Side-chain substitutions in a nanobody against pyridoxamine 5'-phosphate oxidase

The target, pyridoxamine 5'-phosphate oxidase from Streptosporangiaceae: MNDGGPMGTLLAWRAEAERAGDPQAGLMALCTTGPAGEPDARTVSVKLLPGGRIGFVTDRRSRKAHDIAARPRVAVLFTWMTLRRQVTVRGEAVPMDAALAEPVFLARTRPARLGAWASHQSAPIDGREVLDAALAEAARRWPDGTAVPVPPHWAGYVIEPMEIEFVRAGRPDRLHDRHVHRLTGDVWERQALSP

The starting nanobody: QLQLQESGPGLVKPSETLSLTCTVSGGSVDDGEYWWSWIRQPPGKGLEWIGHIYYTGLTLYNPSLKNRVTISVDTSKNQFSLKLSSVTAADTAVYYCARYDLFYQTFDSRGQGTLVTVSS

Here is the predicted structure of the unmutated complex.
Amino acid sequence: MNDGGPMGTLLAWRAEAERAGDPQAGLMALCTTGPAGEPDARTVSVKLLPGGRIGFVTDRRSRKAHDIAARPRVAVLFTWMTLRRQVTVRGEAVPMDAALAEPVFLARTRPARLGAWASHQSAPIDGREVLDAALAEAARRWPDGTAVPVPPHWAGYVIEPMEIEFVRAGRPDRLHDRHVHRLTGDVWERQALSP
Amino acid sequence: QLQLQESGPGLVKPSETLSLTCTVSGGSVDDGEYWWSWIRQPPGKGLEWIGHIYYTGLTLYNPSLKNRVTISVDTSKNQFSLKLSSVTAADTAVYYCARYDLFYQTFDSRGQGTLVTVSS
Repeated sequence: MNDGGPMGTLLAWRAEAERAGDPQAGLMALCTTGPAGEPDARTVSVKLLPGGRIGFVTDRRSRKAHDIAARPRVAVLFTWMTLRRQVTVRGEAVPMDAALAEPVFLARTRPARLGAWASHQSAPIDGREVLDAALAEAARRWPDGTAVPVPPHWAGYVIEPMEIEFVRAGRPDRLHDRHVHRLTGDVWERQALSP
Repeated sequence: QLQLQESGPGLVKPSETLSLTCTVSGGSVDDGEYWWSWIRQPPGKGLEWIGHIYYTGLTLYNPSLKNRVTISVDTSKNQFSLKLSSVTAADTAVYYCARYDLFYQTFDSRGQGTLVTVSS
């Protein structure tokens, strides 16, 4: 019987971390592989997507976007220390289509939407004055009361999971509980692991 | 001892909304270790998962039922509920409420079930 799979557990654990005030509740470490096979990682905000999916947004000109274009295999790591829980999702980052990406962009605050026009992630910045000027230009171009369009360099990705691993702290007198779910076709198979 | 009991009308007209309530006793729906779930079994078919609700109000629904499903939770009454809109004869089934262990990802308790027939 389909039961929503292990993504449901991830979503519930994130909701509990948020309720507990965990500063990392909405964050994940995104791990990518460069064109020469080199590993790289950085923290991104998780986006909750329709259908119980997760993703993230970035500048398509960034290093992480170039890595994904060359090698779409990724891992994301959630660490919720307030609850002593960890989740690893291994899979592929797939670009969002416009019908998914536009609502994600429009849900951002207006300052964040303007900031997306002003910033160039991973590019050198010669000083704060250059960024402040770009923000002022964006604000003039799209004044209050007008829509801020999606920038052409703004990109969203869906994580298509192939494997999800859960770790939680055991009781004070026990080792941590750990298990992994692996997707074969449309079926998730669960396996308990040693901590 | 945890018990789950379904209640609601056993007969629903086509195009109307099926509405069921699960009353939980011997445990609390305000429990972060569990989803609270609806499943169903159409005549002569296997069990089909409808959806889950967490005590926070977070829901996860079977995509095959799309936007027809609403599950809600009332922690003050220790209850959760199902609404399934725009029903057809295909929605005739035995409906169960159930508890789903979030970490082990298994149903560990369910009610005895209630038959809901969709008929004019």

The site comprises the target's N-terminal tail (M1 to G5), the following helix (P6 to R19), and strand residues including F166, R168, D177 to H179, H181 and R190. Numbering is sequential along each chain, with no antibody scheme, and every substitution is in the binder. All structures and outcomes here are computed predictions, untested by experiment.

Q: What happens with L102->M and Y104->W together in CDR3?

A: Predicted binding is greatly reduced. Binder L102 lies against target T9, A12 and W13, while Y104 only grazes the strands. The variant has no reliable placement, and neither substitution can be singled out.

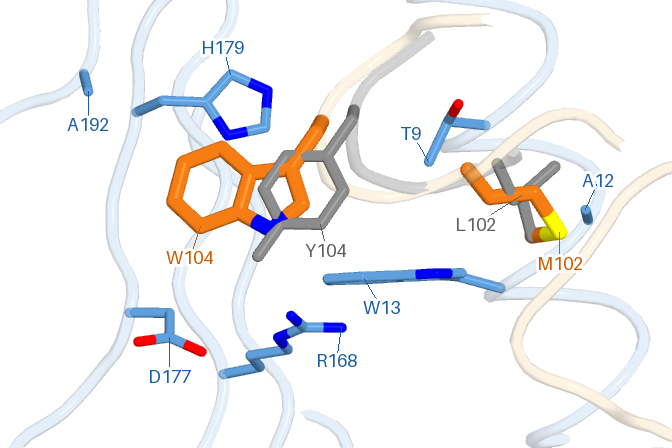
L102->M and Y104->W near target T9, W13 and R168, with old side chains gray, new ones orange and target residues blue. Here and below, any dashes link polar atoms that lie close in one sampled model; some don't hold up in repeat predictions, and the text doesn't count them.

Q: What does H52->Y do in CDR2?

A: It is predicted to be very harmful. Histidine hydrogen-bonds to the backbone of target D3, whereas tyrosine gives no dependable complex. The longer ring may not fit beside the tail.

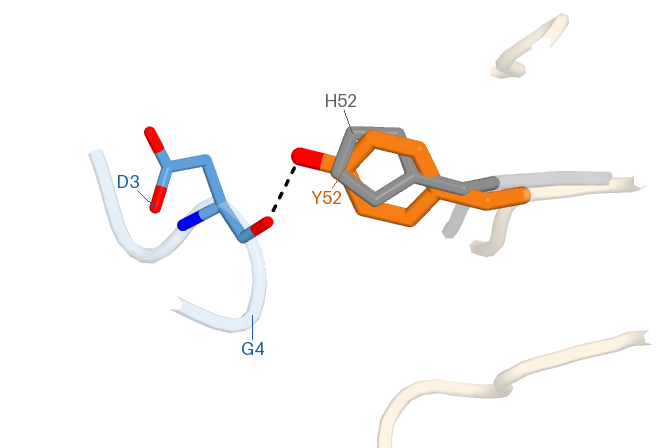
H52->Y beside target D3 and G4.

Q: How does Y54->F in CDR2 fare?

A: Computed binding goes up, making this the best design so far. Tyrosine touches target A12 and A15 and hydrogen-bonds to E16; phenylalanine rests against A12 and E16. Perhaps the hydroxyl's bond does not repay the cost of shedding water.

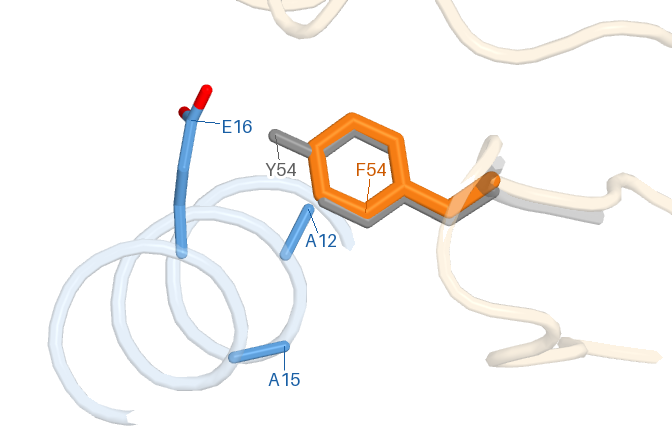
Y54->F with target A12, A15 and E16.

Q: With F54 in place, what follows from G32->D in CDR1?

A: It is expected to reduce affinity sharply. Glycine just brushes target E16, so aspartate could bring like charges together, though the variant's geometry is uncertain.

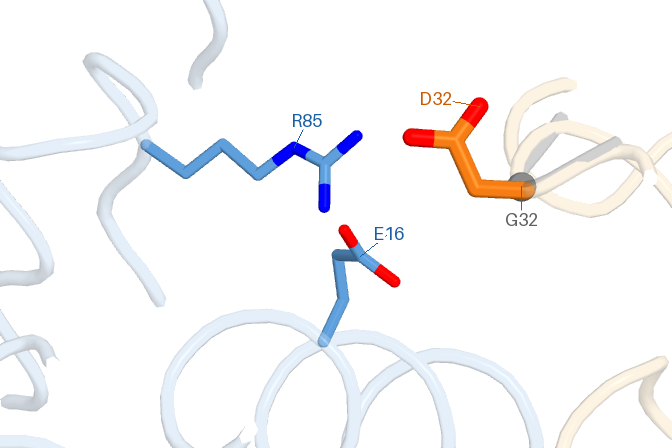
G32->D near target E16 and R85.

Q: What about Y55->W with L58->Y, both in CDR2?

A: The pair is predicted to destabilize the complex severely. Binder Y55 hydrogen-bonds to target E16 and leans on R19, while binder L58 covers target L11 and A12. No trustworthy arrangement emerges; either larger side chain might crowd the helix.

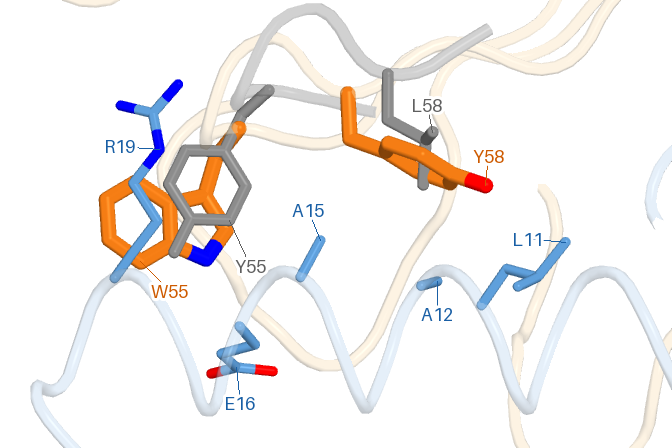
Y55->W and L58->Y along target L11, A12, E16 and R19.

Q: What is the effect of Q105->F in CDR3?

A: Predicted binding is reduced. Glutamine hydrogen-bonds to target T9 and H181. Phenylalanine touches target G5, P6 and H181 but cannot make those bonds, which probably explains the decline. Binder L60 and L102 also lose contact with target G4 and A12, respectively.

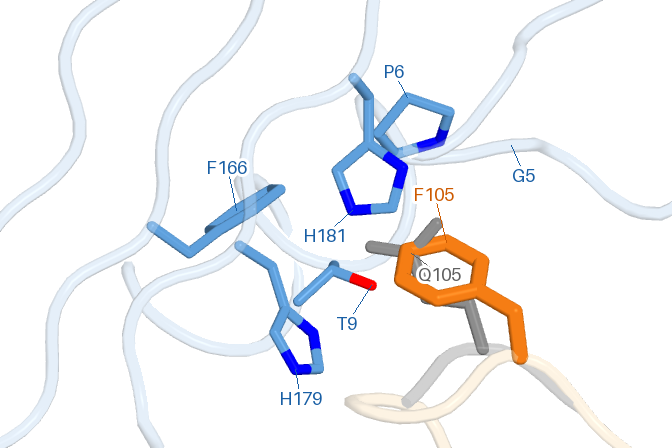
Q105->F among target G5, P6, T9 and H181.

Q: How does the design respond to F54->W?

A: Computed binding goes down steeply. Phenylalanine fits against target A12 and E16, but with tryptophan the binder cannot be placed reliably. The double ring is plausibly too large here.

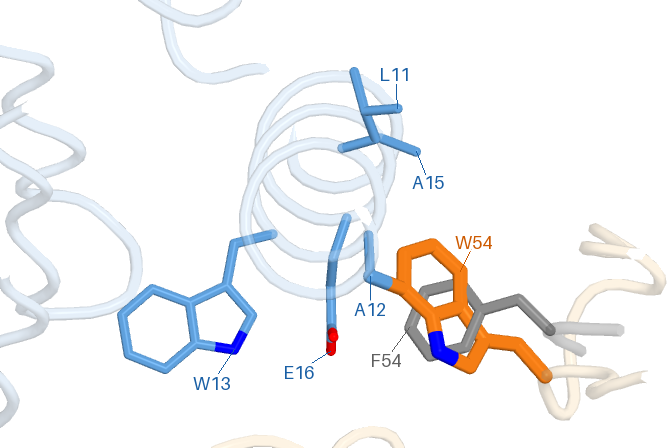
F54->W facing target A12, A15 and E16.

Q: What does L58->F do?

A: It is predicted to be very harmful. The ring keeps target L11 but trades A12 for A15. Binder T56 gains target R19 while binder L60 loses target G4, suggesting that the bulk shifts CDR2 along the helix.

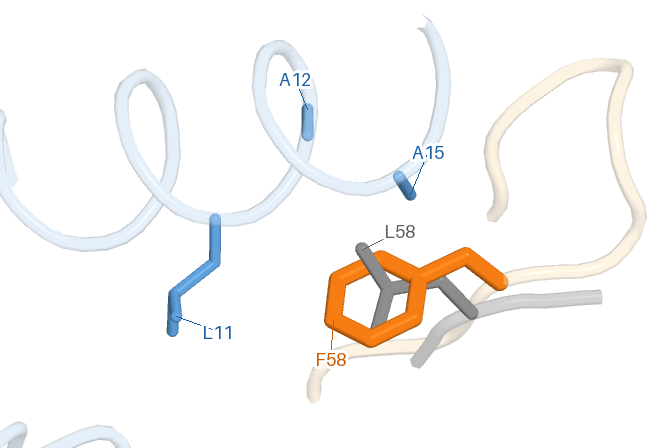
L58->F beside target L11, A12 and A15.

Q: What comes of G32->E?

A: Predicted binding is greatly reduced, with no credible bound structure. Both acids fare alike near target E16, consistent with charge repulsion, although the loop may instead need glycine's small size or flexibility.

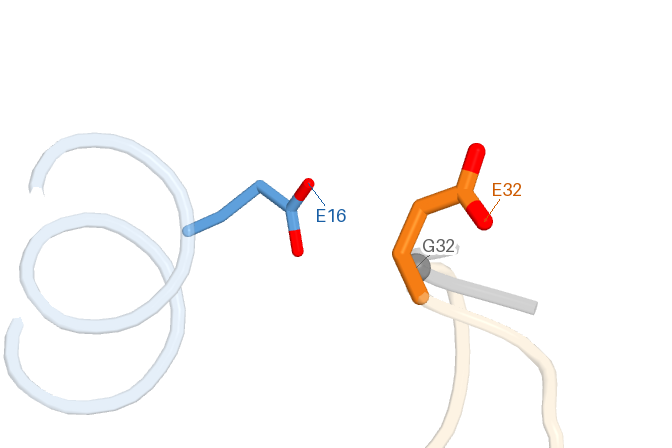
G32->E near target E16.

Q: How does L102->I compare?

A: Predicted binding is essentially unchanged, and leucine stays. Isoleucine keeps the backbone hydrogen bond to target T9 and the packing on T9 and A12. It loses target W13, and binder L58 loses target A12, apparently at little cost.

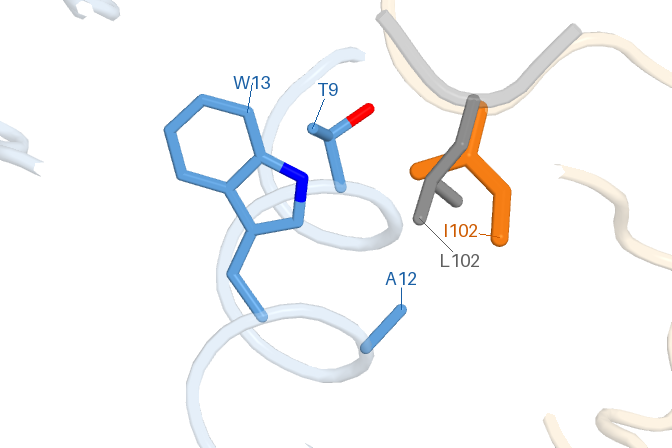
L102->I against target T9, A12 and W13.

Q: What happens with Y104->E?

A: It is predicted to be harmless but no improvement, so tyrosine stays. Glutamate replaces glancing strand contacts with a salt bridge to target R190, while binder Y55 loses its hydrogen bond to target E16. The gain and loss may cancel.

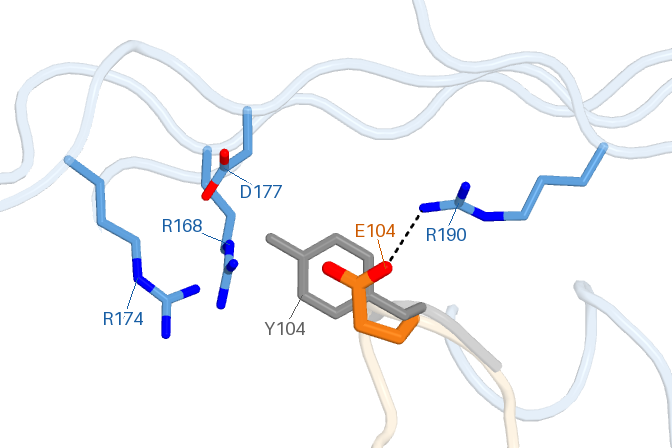
Y104->E near target R168, D177 and R190.

Q: What do F54->L and L58->D do together?

A: They are expected to enhance affinity, and both carry forward. Binder L54 keeps target A12 but leaves E16, and position 58 moves from target L11 and A12 to A15. Binder Y55 now packs against target E16 instead of hydrogen-bonding, binder T56 and Q105 gain packing on target R19 and T9, and binder L60 leaves target G4. Smaller side chains may let CDR2 settle better, but neither substitution can be credited alone.

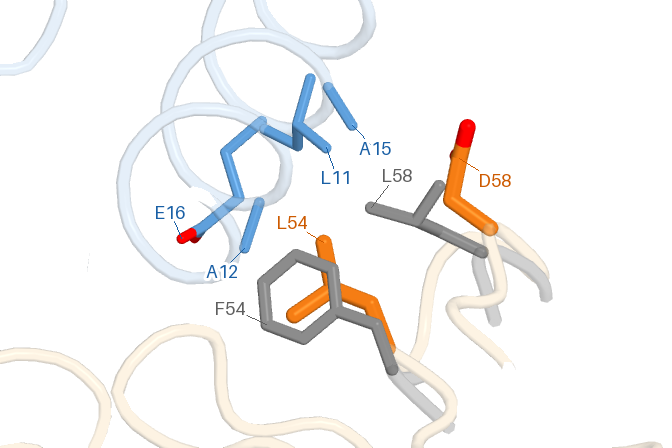
F54->L and L58->D along target L11, A12, A15 and E16.

Q: From that design, what does L54->K do?

A: Computed binding goes down drastically, leaving no convincing pose. Leucine covers the methyl group of target A12, a nonpolar spot that probably cannot accommodate a charge, even with target E16 nearby.

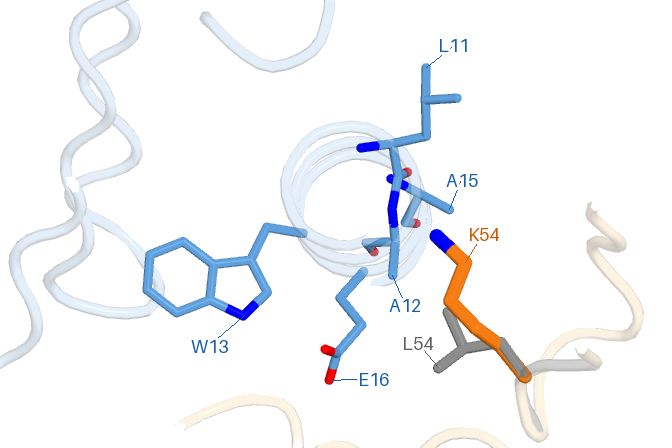
L54->K, overlaid on the earlier design's pose, near target A12 and E16.

Q: How does F103->W in CDR3 fare?

A: It is predicted to stabilize the complex, giving a new best design so far. Tryptophan retains phenylalanine's contacts with target W13, F166, R168, D177 and H179, including the backbone hydrogen bond to H179. It adds packing on target R178 and a backbone hydrogen bond to R190. Binder Y104 now lies against target R190, and binder Q105 trades packing on target P6 and T9 for hydrogen bonds to H179 and R190. The broader ring seems to fill the space between helix and strands more fully.

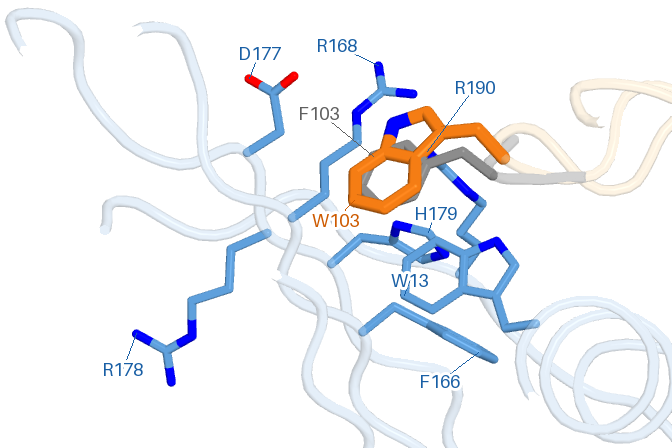
F103->W among target W13, F166, R168, R178, H179 and R190.

Q: What follows from D58->L with W103->Y?

A: Predicted binding is greatly reduced. Leucine touches target L11 rather than A15. Tyrosine hydrogen-bonds to target H179 and the backbone of D177 and R178, but loses packing on F166 and R178 and the bond to R190. Binder Q105 also loses its bonds to target H179 and R190. Either substitution could be responsible.

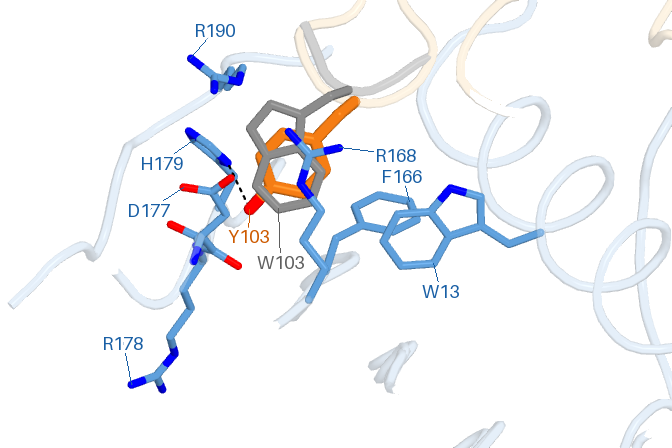
W103->Y with target F166, D177, R178 and H179.

Q: What about W103->E?

A: It is expected to reduce affinity. Glutamate forms a salt bridge with target R190, as binder E33 does with target R168. However, it sits near the like charge of target D177, the ring's packing disappears, and binder Q105 loses its bonds to target H179 and R190. These costs appear to outweigh the salt bridges.

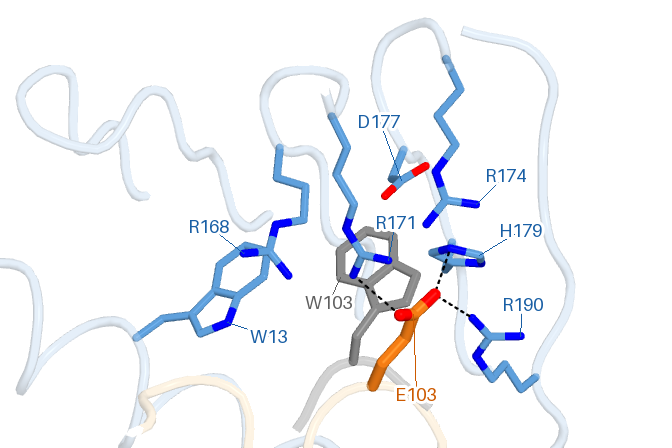
W103->E near target R168, D177 and R190.

Q: What results from Y55->L with W103->Y?

A: The combination is predicted to be very harmful and yields no reliable structure. It removes one ring from target E16 and R19 and shrinks another against the strands; their separate effects are unknown.

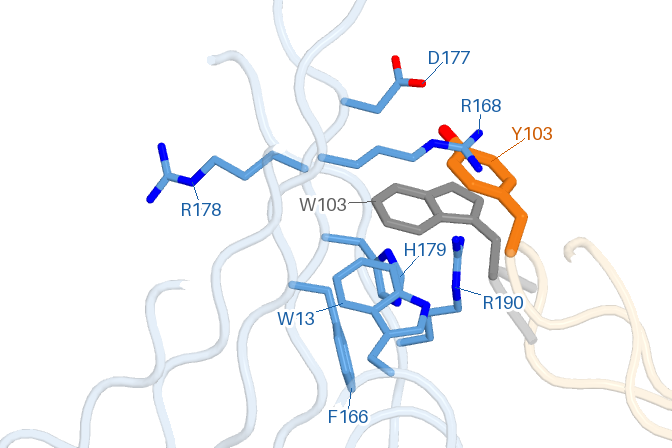
W103->Y, overlaid on the earlier design's pose, near target W13, F166 and H179.

The best design overall carries Y54->L, L58->D and F103->W, and its predicted binding is greatly improved over the start, with a confidently modelled interface: QLQLQESGPGLVKPSETLSLTCTVSGGSVDDGEYWWSWIRQPPGKGLEWIGHILYTGDTLYNPSLKNRVTISVDTSKNQFSLKLSSVTAADTAVYYCARYDLWYQTFDSRGQGTLVTVSS

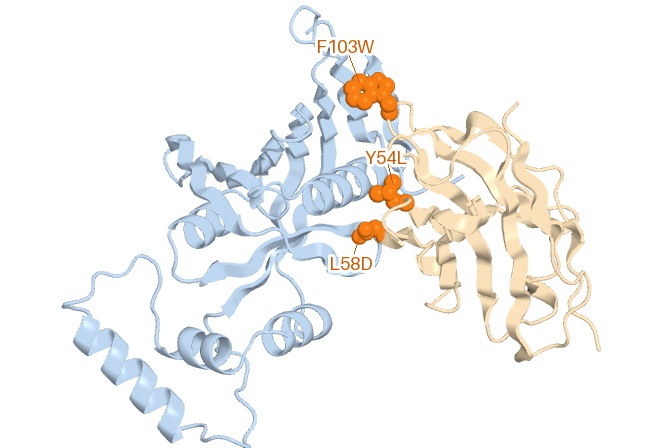
The whole final complex, with the target pale blue, the binder pale orange and the side chains of binder L54, D58 and W103 as orange spheres.

The predictions favor a binder anchored through CDR3, with tryptophan at 103 between target W13 and the strands, and hydrogen-bonding glutamine at 105. Position 102 accepts leucine or isoleucine, and 104 tyrosine or glutamate. Along the helix, they favor a modest nonpolar side chain at 54, best as leucine paired with aspartate at 58, with Y55 retained. Binder H52 holds the target's tail, alongside the unvaried L47, W49, Y100 and F107. The predictions argue against acids at 32, tyrosine at 52, tryptophan or lysine at 54, phenylalanine at 58 or 105, and trading the large ring at 103 for a salt bridge.